# Interface chemistry of a nanobody designed against a DUF385 protein

The target is a DUF385 domain-containing protein from Streptosporangiaceae.

Target sequence: MGGVIGRRRPPVVIPSTPWYTRFWLRLFNPLMRAEIRKGAYTRSMENLILLHFTGRKSGRLYEVPVMKQDLGGRVGVLTEAGWRANFRGGMDIEVTDRGVRRPMTARLETDPEALADLAQEILAESGRAGLERLGIVLTVPRDPTRGELTEAVRRHGTGVVFLTPRD

Starting nanobody, numbered sequentially along the chain: QVQLQESGGGLVQAGGSLRLSCAASGSTSNIVATGWYRQAPGKQRELVAHSIFDITTEYADSVKGRFTISRDNAKNTVYLQMNSLKPEDTAVYYCNAAKFFSPTHALEYWGQGTQVTVSS

The predicted pose of the binder on its target:
């Protein structure tokens, strides 16, 4: 008897791995944040930015390291963290990128249908390899359907914070 | 979408040195962590060295002071300088790279491995 139907790996996955958590914990180190603020960037840090905002409920000042992505010509950040809720409906924040602090608007998108549409746009523009910018891995040699993309996003709980400049 | 190719392995006498190279090709943007693992026959793969954001390095206790990880960003190549080699260092050495998008979104890539053999 082979495997049970439905136990095969889905065609579209958004994988995670526990060993990466310790790298992320180092980014919360105050000395590491200071290095990011200074803009003494290596090539591996070129997409690492800091978000500066005040929590809507807590009033706490946040300084959060994140990785920016080019998502269909827009700049975005993947996150499942609870603080992303601050950006529902948009929030004016500041962003430090390569040592330059500038004003931006952050807006959270979590709708799996909207994110599947974005994934299809990236697929059309950059091919299958482009999907990795949303953390997507294809386990089959064909293009994914919209439904498969939607289900992967929904299952993982993917959210994207879009960042747009403010004048 | 990242291909990793190791080179520089071989046979060396105890006390000698080797430098392993790992060339990365393909879509290499967003690689934030690189490292070396090794696997001796009958043993589990173990961490040898990591470089994280080119800021932080970690080494296995058994290689500290003898091995150095480094990177040439212009060549997209990671190195492992191995000095004062011991027979215990005999293993297949694997290059590892990770693209990091968030604490829960990462992609991991592995090379095919290169044999290092240290004779007495």
């Amino acid at each position: 008897m082979g495997g049970v139907i439905g136990r095969r790996r889905p065609p579209v996955v958004i994988p995670s791995t526990p060993w990466y958590t310790r790298f992320w914990l180092r980014l919360f180190n105050p000395l590491m944040r200071a290095e990011i603020r200074k803009g003494a960037y290596t090539r591996s840090m070129e997409n690492l930015i800091l978000l500066h905002f005040t929590g809507r409920k807590s009033g706490r000042l946040y300084e959060v390291p994140v990785m920016k992505q080019d998502l269909g010509g827009r700049v975005g950040v993947l996150t499942e963290a609870g603080w992303r809720a601050n950006f529902r409906g948009g929030m004016d924040i500041e962003v430090t990128d390569r040592g330059v602090r500038r004003p931006m608007t952050a807006r959270l998108e979590t709708d799996p249908e909207a994110l599947a549409d974005l994934a299809q746009e990236i697929l059309a523009e950059s091919g299958r390899a482009g999907l990795e910018r949303l953390g997507i891995v294809l386990t089959v040699p064909r293009d994914p359907t919209r439904g498969e993309l939607t289900e992967a996003v929904r299952r993982h709980g993917t959210g994207v914070v879009f960042l747009t400049p403010r004048d | 979408q990242v291909q990793l190719q190791e080179s520089g392995g071989g046979l060396v006498q105890a006390g000698g040195s080797l430098r392993l190279s790992c060339a990365a090709s393909g879509s290499t943007s967003n690689i934030v962590a690189t490292g070396w693992y090794r696997q001796a026959p009958g043993k589990q793969r173990e961490l040898v060295a990591h470089s994280i954001f080119d800021i932080t390095t970690e080494y296995a206790d058994s290689v500290k002071g003898r091995f150095t990880i480094s990177r040439d960003n212009a060549k997209n190549t990671v190195y492992l300088q191995m000095n004062s080699l011991k027979p215990e260092d005999t293993a297949v050495y694997y290059c590892n790279a990770a693209k990091f998008f968030s604490p829960t979104h990462a992609l991991e890539y592995w090379g095919q491995g290169t044999q290092v053999t240290v004779s007495s």

All structures and effects described here are computational predictions, and none has been checked by experiment.

## Contacts across the CDR loops

The first variant combines S27R in CDR1, D54S in CDR2 and S102I in CDR3, and its predicted affinity is far lower than that of the starting nanobody. Originally, S27 hydrogen-bonds to target E132, D54 bonds to target T42 and S44, and S102 rests on target L78. The variant cannot be placed reliably on the target, so no single mutation can be blamed. The starting design remains the template, the best design so far, from which each variant is made.

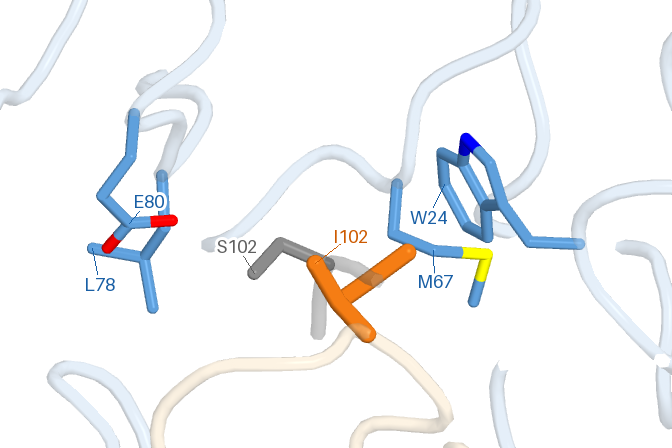
S102I is overlaid on the earlier pose near target W24, M67, L78 and E80, with the old side chain gray, the new one orange and the target blue. These views use one predicted model apiece and draw its polar contacts as dashes; the text counts only contacts that most of the models share.

D54Y, together with S102Y and A106P in CDR3, also comes out far behind in the prediction. Bulky rings replace two small contact residues, and proline replaces an alanine that grazes target P15 and T17. Crowding or a restricted backbone could be responsible, but there is no dependable pose to examine.

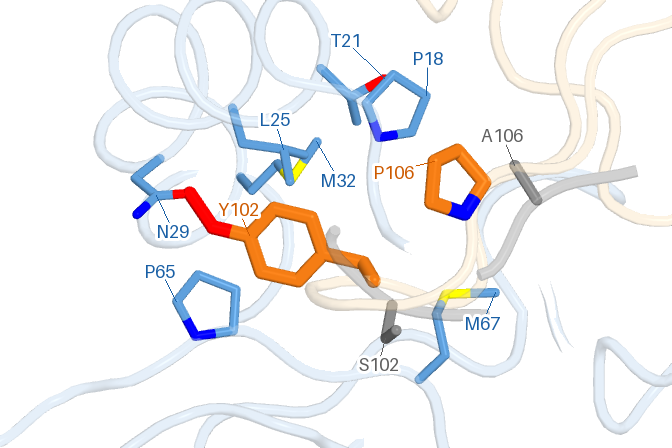
S102Y and A106P are shown with target residues including T21, L25, P65 and M67.

Combining I31S in CDR1, E58H in CDR2 and S102G is predicted to diminish binding. Binder position 31 only brushes target S44 in either form, while H58 gains a contact with target W24. G102 gives up most of the serine's packing against target L78. That loss, or glycine's flexibility, may outweigh the gains, although the mutations are not separated.

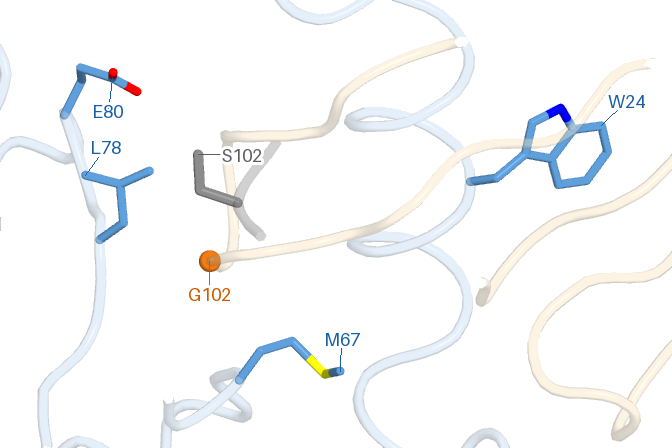
S102G is shown beside target W24, M67, L78 and E80.

## CDR3 against the target's strands

With F101H alone, predicted affinity is lower. The phenylalanine lies against target Q69, E132 and R133. Histidine instead hydrogen-bonds to Q69 and the E132 backbone and packs against Q69 and L78, while binder S102 loses its contact with target L78. The new polar bonds apparently do not repay the loss of the larger, nonpolar ring.

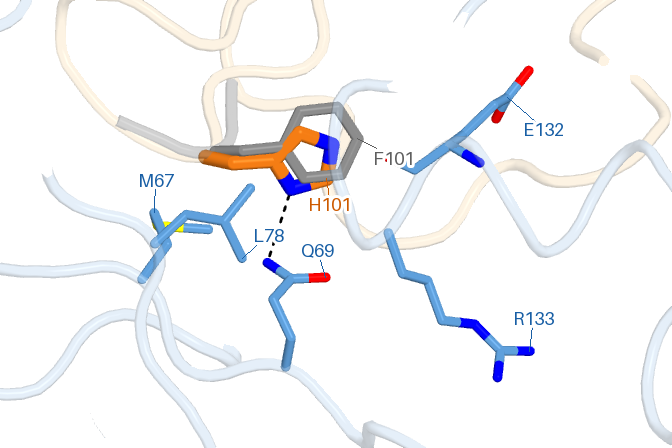
F101H is shown among target M67, Q69, L78, E132 and R133.

The neighboring mutation F100M leaves predicted affinity essentially unchanged. Methionine settles against target M67, which the phenylalanine hardly reaches, but binder K99 stops packing against target E132. The changes may cancel, and the mutation is not kept.

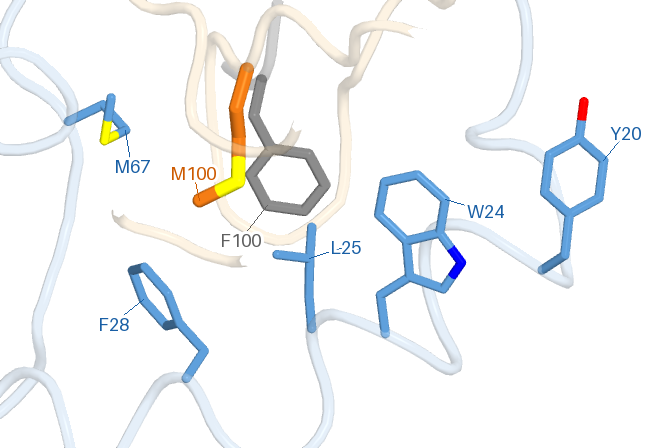
F100M is shown with target Y20, W24, L25, F28 and M67.

T104D, further along CDR3, is predicted to boost binding. Threonine hydrogen-bonds to target E80, whereas aspartate bonds to target T79 and the backbone of E80 and A81, fitting closely where a strand turns into a loop. Backbone amides are good partners for a carboxylate, which may offset the nearby negative charge of E80. The pose also shifts: binder F100 gains target M32, L48 and P65, while some packing on target E132 and L78 is lost. The benefit may therefore be partly indirect. This variant becomes the template.

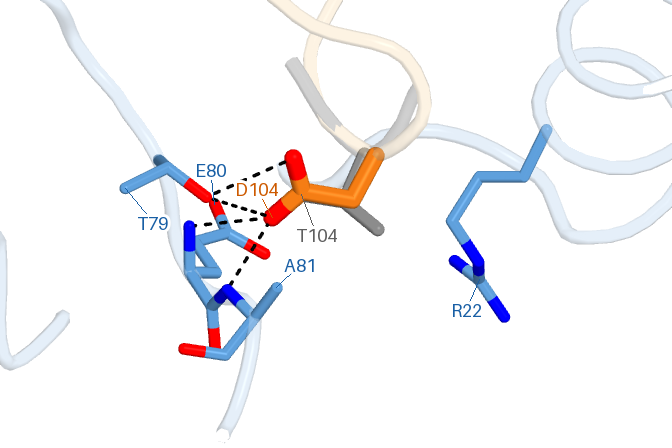
T104D is shown near target R22, T79, E80 and A81, with the old binder overlaid on the new pose.

On this template, S102M comes out behind in the prediction. The serine now hydrogen-bonds to the backbone of target L78, and methionine trades that bond for packing against L78 and T79. The binder moves, separating its F100 from target M32 and L48 and breaking its S27 bond to target E132. A small polar side chain seems to suit this strand better.

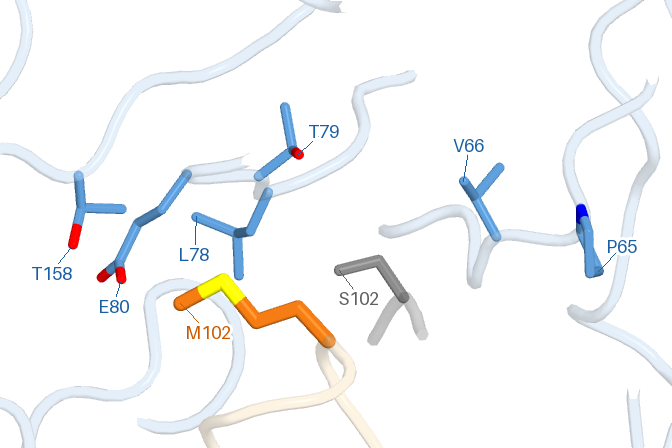
S102M is shown with target residues including P65, V66, L78 and T79.

The CDR3 mutations S102N, P103G and Y109R together lower predicted affinity sharply. They alter the serine bonded to target L78, a proline resting on target V64 and P65, and a tyrosine bonded to target E132. No reliable pose emerges to show which matters most.

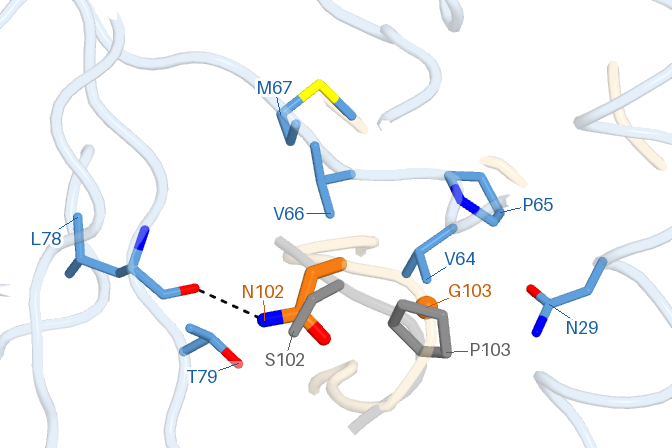
S102N and P103G are shown with target residues including V64, P65, L78 and T79.

V32E in CDR1, with L107V and Y109F in CDR3, is likewise predicted to diminish binding greatly. In the template, V32 skims target S44 and M67, and L107 packs against target P15, E132 and V137. The variant adds a charge, shortens the leucine and removes the tyrosine hydroxyl. Each could be costly, but the binder's placement is too uncertain to tell.

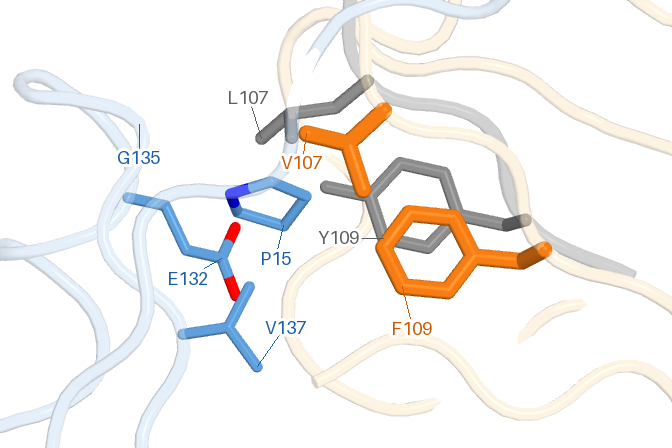
L107V and Y109F are shown near target P15, E132, G135 and V137.

## CDR2 and CDR3 between the helices and strands

A variant carrying F53Y and T56I in CDR2, along with Y109T, falls behind in the prediction. Y53 keeps the ring's contacts with target M32, S44, M45 and L48 and adds L25, while I56 reaches target L31 as well as F28. However, T109 loses the bond to target E132, and binder F100 leaves target M32, L48 and P65. The losses in CDR3 plausibly outweigh the gains in CDR2.

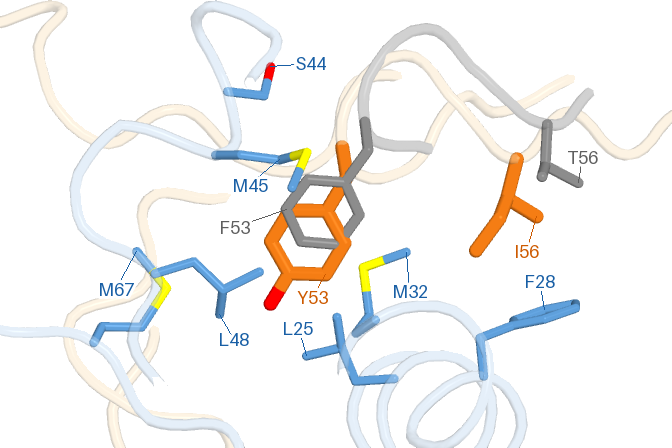
F53Y and T56I are shown with target residues including L25, F28, M32 and M45.

K99Y in CDR3 comes out about level in the prediction and is not carried forward. A salt bridge to target E132 gives way to ring packing on the same helical residue. Binder S27 loses its bond to that glutamate as the backbone of binder V2 gains one. The salt bridge thus appears replaceable.

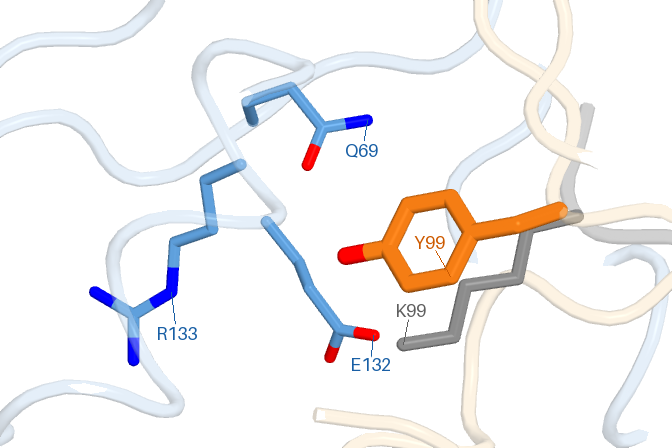
K99Y is shown beside target Q69, E132 and R133.

Pairing I52Y in CDR2 with D104G also leaves predicted affinity about the same, and the template stays. Either residue at binder position 52 packs against target W24 and F28. Glycine loses the aspartate's hydrogen bonds to target T79, E80 and A81, and the contacts do not clearly explain why the variant holds level. The tyrosine, or new packing by binder F53 and S102, may compensate.

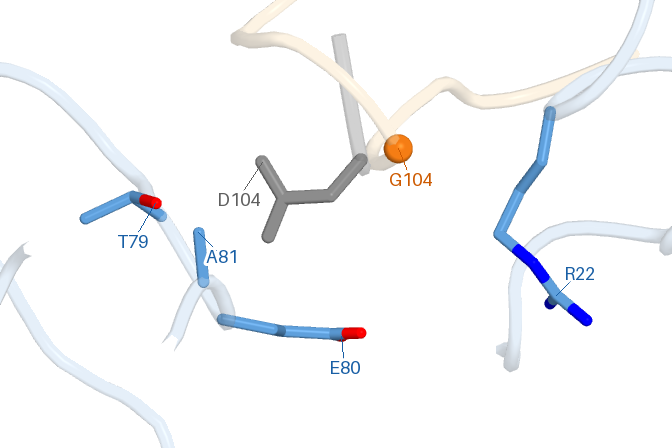
D104G is shown with target R22, T79, E80 and A81.

When F100M is combined with H105V in CDR3, predicted affinity is higher. M100 retains target L25, M32 and M67 from the phenylalanine's broader set of partners. V105 extends the histidine's packing from target L78 to T79 and E80, and binder D104 is no longer close to the like charge of target E80. A compact nonpolar residue may fit this strand end better. F100M was neutral alone, but in a different pose, so the credit cannot be divided. Both mutations enter the template.

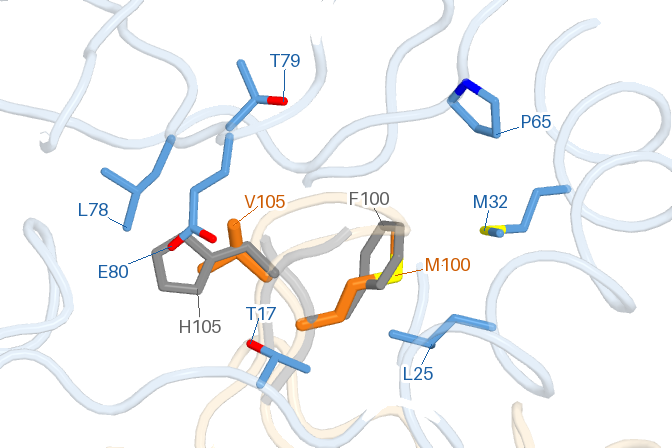
F100M and H105V are shown with target residues including L25, M32, L78, T79 and E80.

S102T on its own is predicted to diminish binding severely. Threonine keeps the packing against target T79 and adds V66, but loses the hydrogen bond to the target L78 backbone. Since both side chains carry a hydroxyl, the extra methyl group probably prevents the geometry that the bond requires.

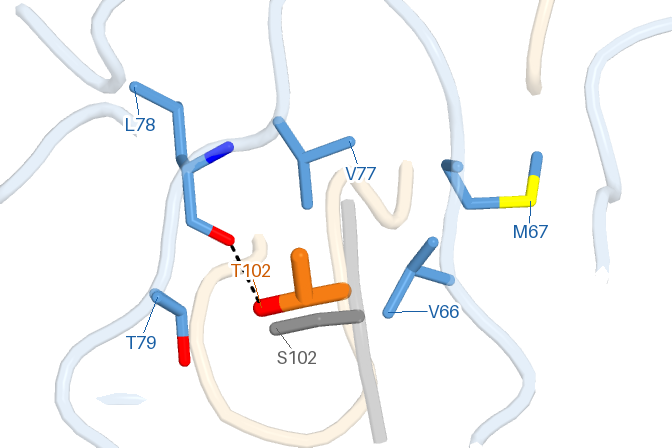
S102T is shown among target V66, M67, V77, L78 and T79.

## The target's loops and their nonpolar borders

F53Y, D54V and D104V together come out far behind in the prediction. In the template, F53 packs against target F28, M32 and M45, and D54 only grazes target T42 and S44. A valine side chain cannot reproduce the hydrogen bonds of D104 to target T79, E80 and A81. That is a possible cost, though the variant yields no trustworthy pose and the earlier variant with glycine there held level.

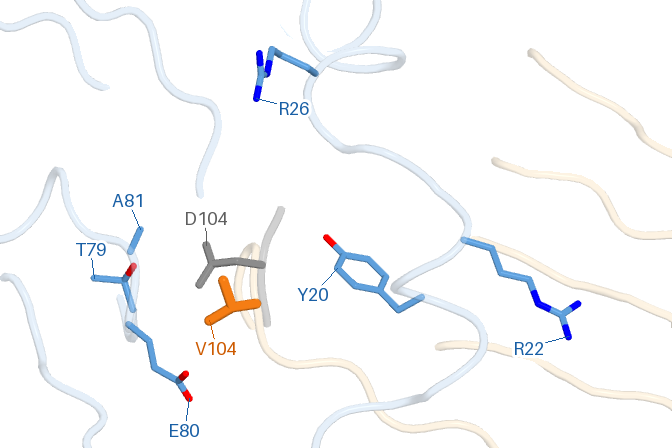
D104V is shown with target residues including R22, T79, E80 and A81.

D54E, T56I and L107F together come out ahead in the prediction. Glutamate, one methylene longer than aspartate, reaches into the target loop and hydrogen-bonds to T42, S44 and the backbone of R43 and S44. I56 packs against the target's helical F28 and L31, where threonine made only glancing contact with F28. F107 keeps the leucine's contacts with target P15 and E132 and adds G135 and V137. Each seems to close a gap with suitable chemistry, although none is tested alone. All three join the template.

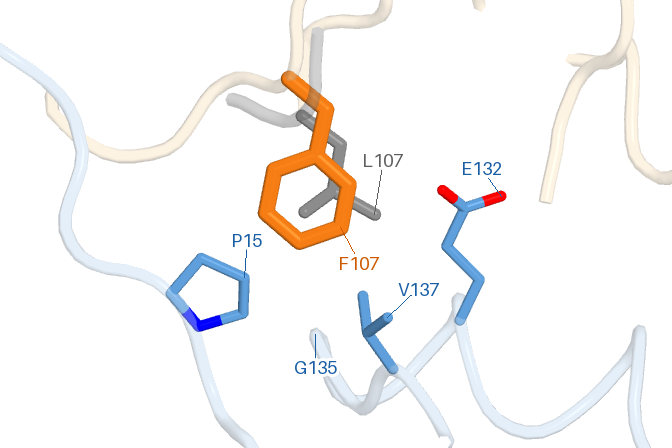
L107F is shown against target P15, E132, G135 and V137.

With E54G, A106P and F107I, predicted affinity is much lower. Glycine removes the side chain bonded to the target's T42–S44 loop, and isoleucine removes the ring lying against target P15 and V137. Proline could disturb the backbone hydrogen bond from binder A106 to target T17. Without a credible pose, these explanations remain tentative.

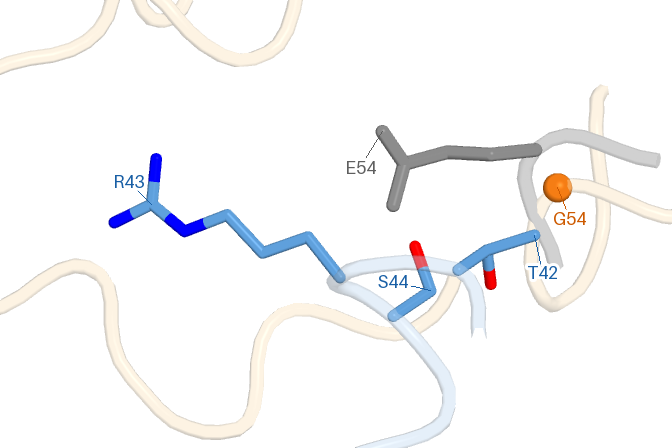
E54G is shown beside target T42, R43 and S44.

I55V in CDR2 and P103A in CDR3 are together predicted to diminish binding. V55 keeps contact with target E35 but loses M45, and A103 gives up the proline's packing against target P65. The pose shifts, and CDR1 loses its hydrogen bonds to target N47 and S44. These modest nonpolar contacts may help hold the loops in register.

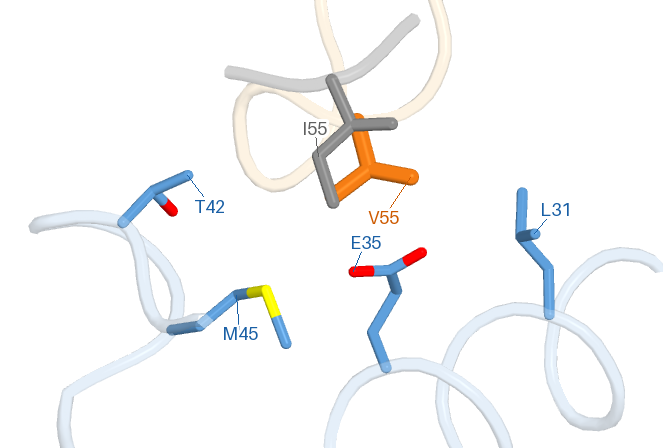
I55V is shown with target L31, E35, T42 and M45.

## The interface as a whole

The best design carries D54E, T56I, F100M, T104D, H105V and L107F. Its predicted affinity is far higher than that of the starting nanobody, and its interface is modelled with confidence.

Final sequence: QVQLQESGGGLVQAGGSLRLSCAASGSTSNIVATGWYRQAPGKQRELVAHSIFEIITEYADSVKGRFTISRDNAKNTVYLQMNSLKPEDTAVYYCNAAKMFSPDVAFEYWGQGTQVTVSS

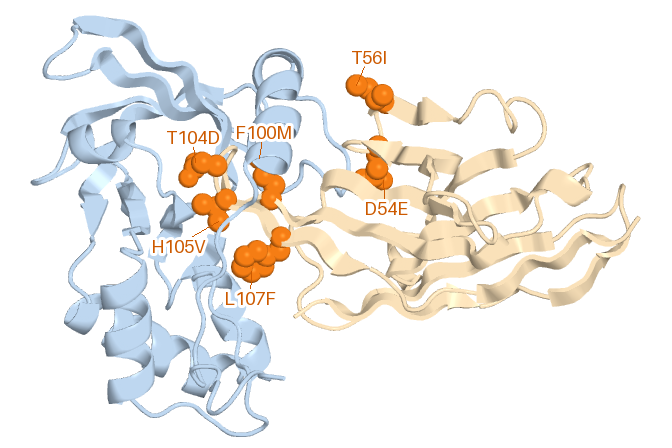
The final complex is shown with the target pale blue, the binder pale orange and the side chains that differ from the start as orange spheres.

The predictions favor a CDR3 that fits closely along the target from L78 to A81. The clearest evidence, from single mutations, supports serine at binder position 102 for its bond to the target backbone, aspartate over threonine at 104, and phenylalanine over histidine at 101. Position 99 accepts lysine or tyrosine, and position 100 either phenylalanine or methionine.

Evidence from combined mutations favors a compact valine at 105, an aromatic ring at 107 against target P15 and V137, and a glutamate at 54 long enough to reach the target's T42–S44 loop. Around that glutamate, nonpolar binder residues at 53, 55 and 56 cover target F28, L31, M32 and M45.

The predictions argue most directly against enlarging or branching S102. Variants that replace P103 or Y109, or put proline at 106, also consistently fall behind, although always alongside other mutations.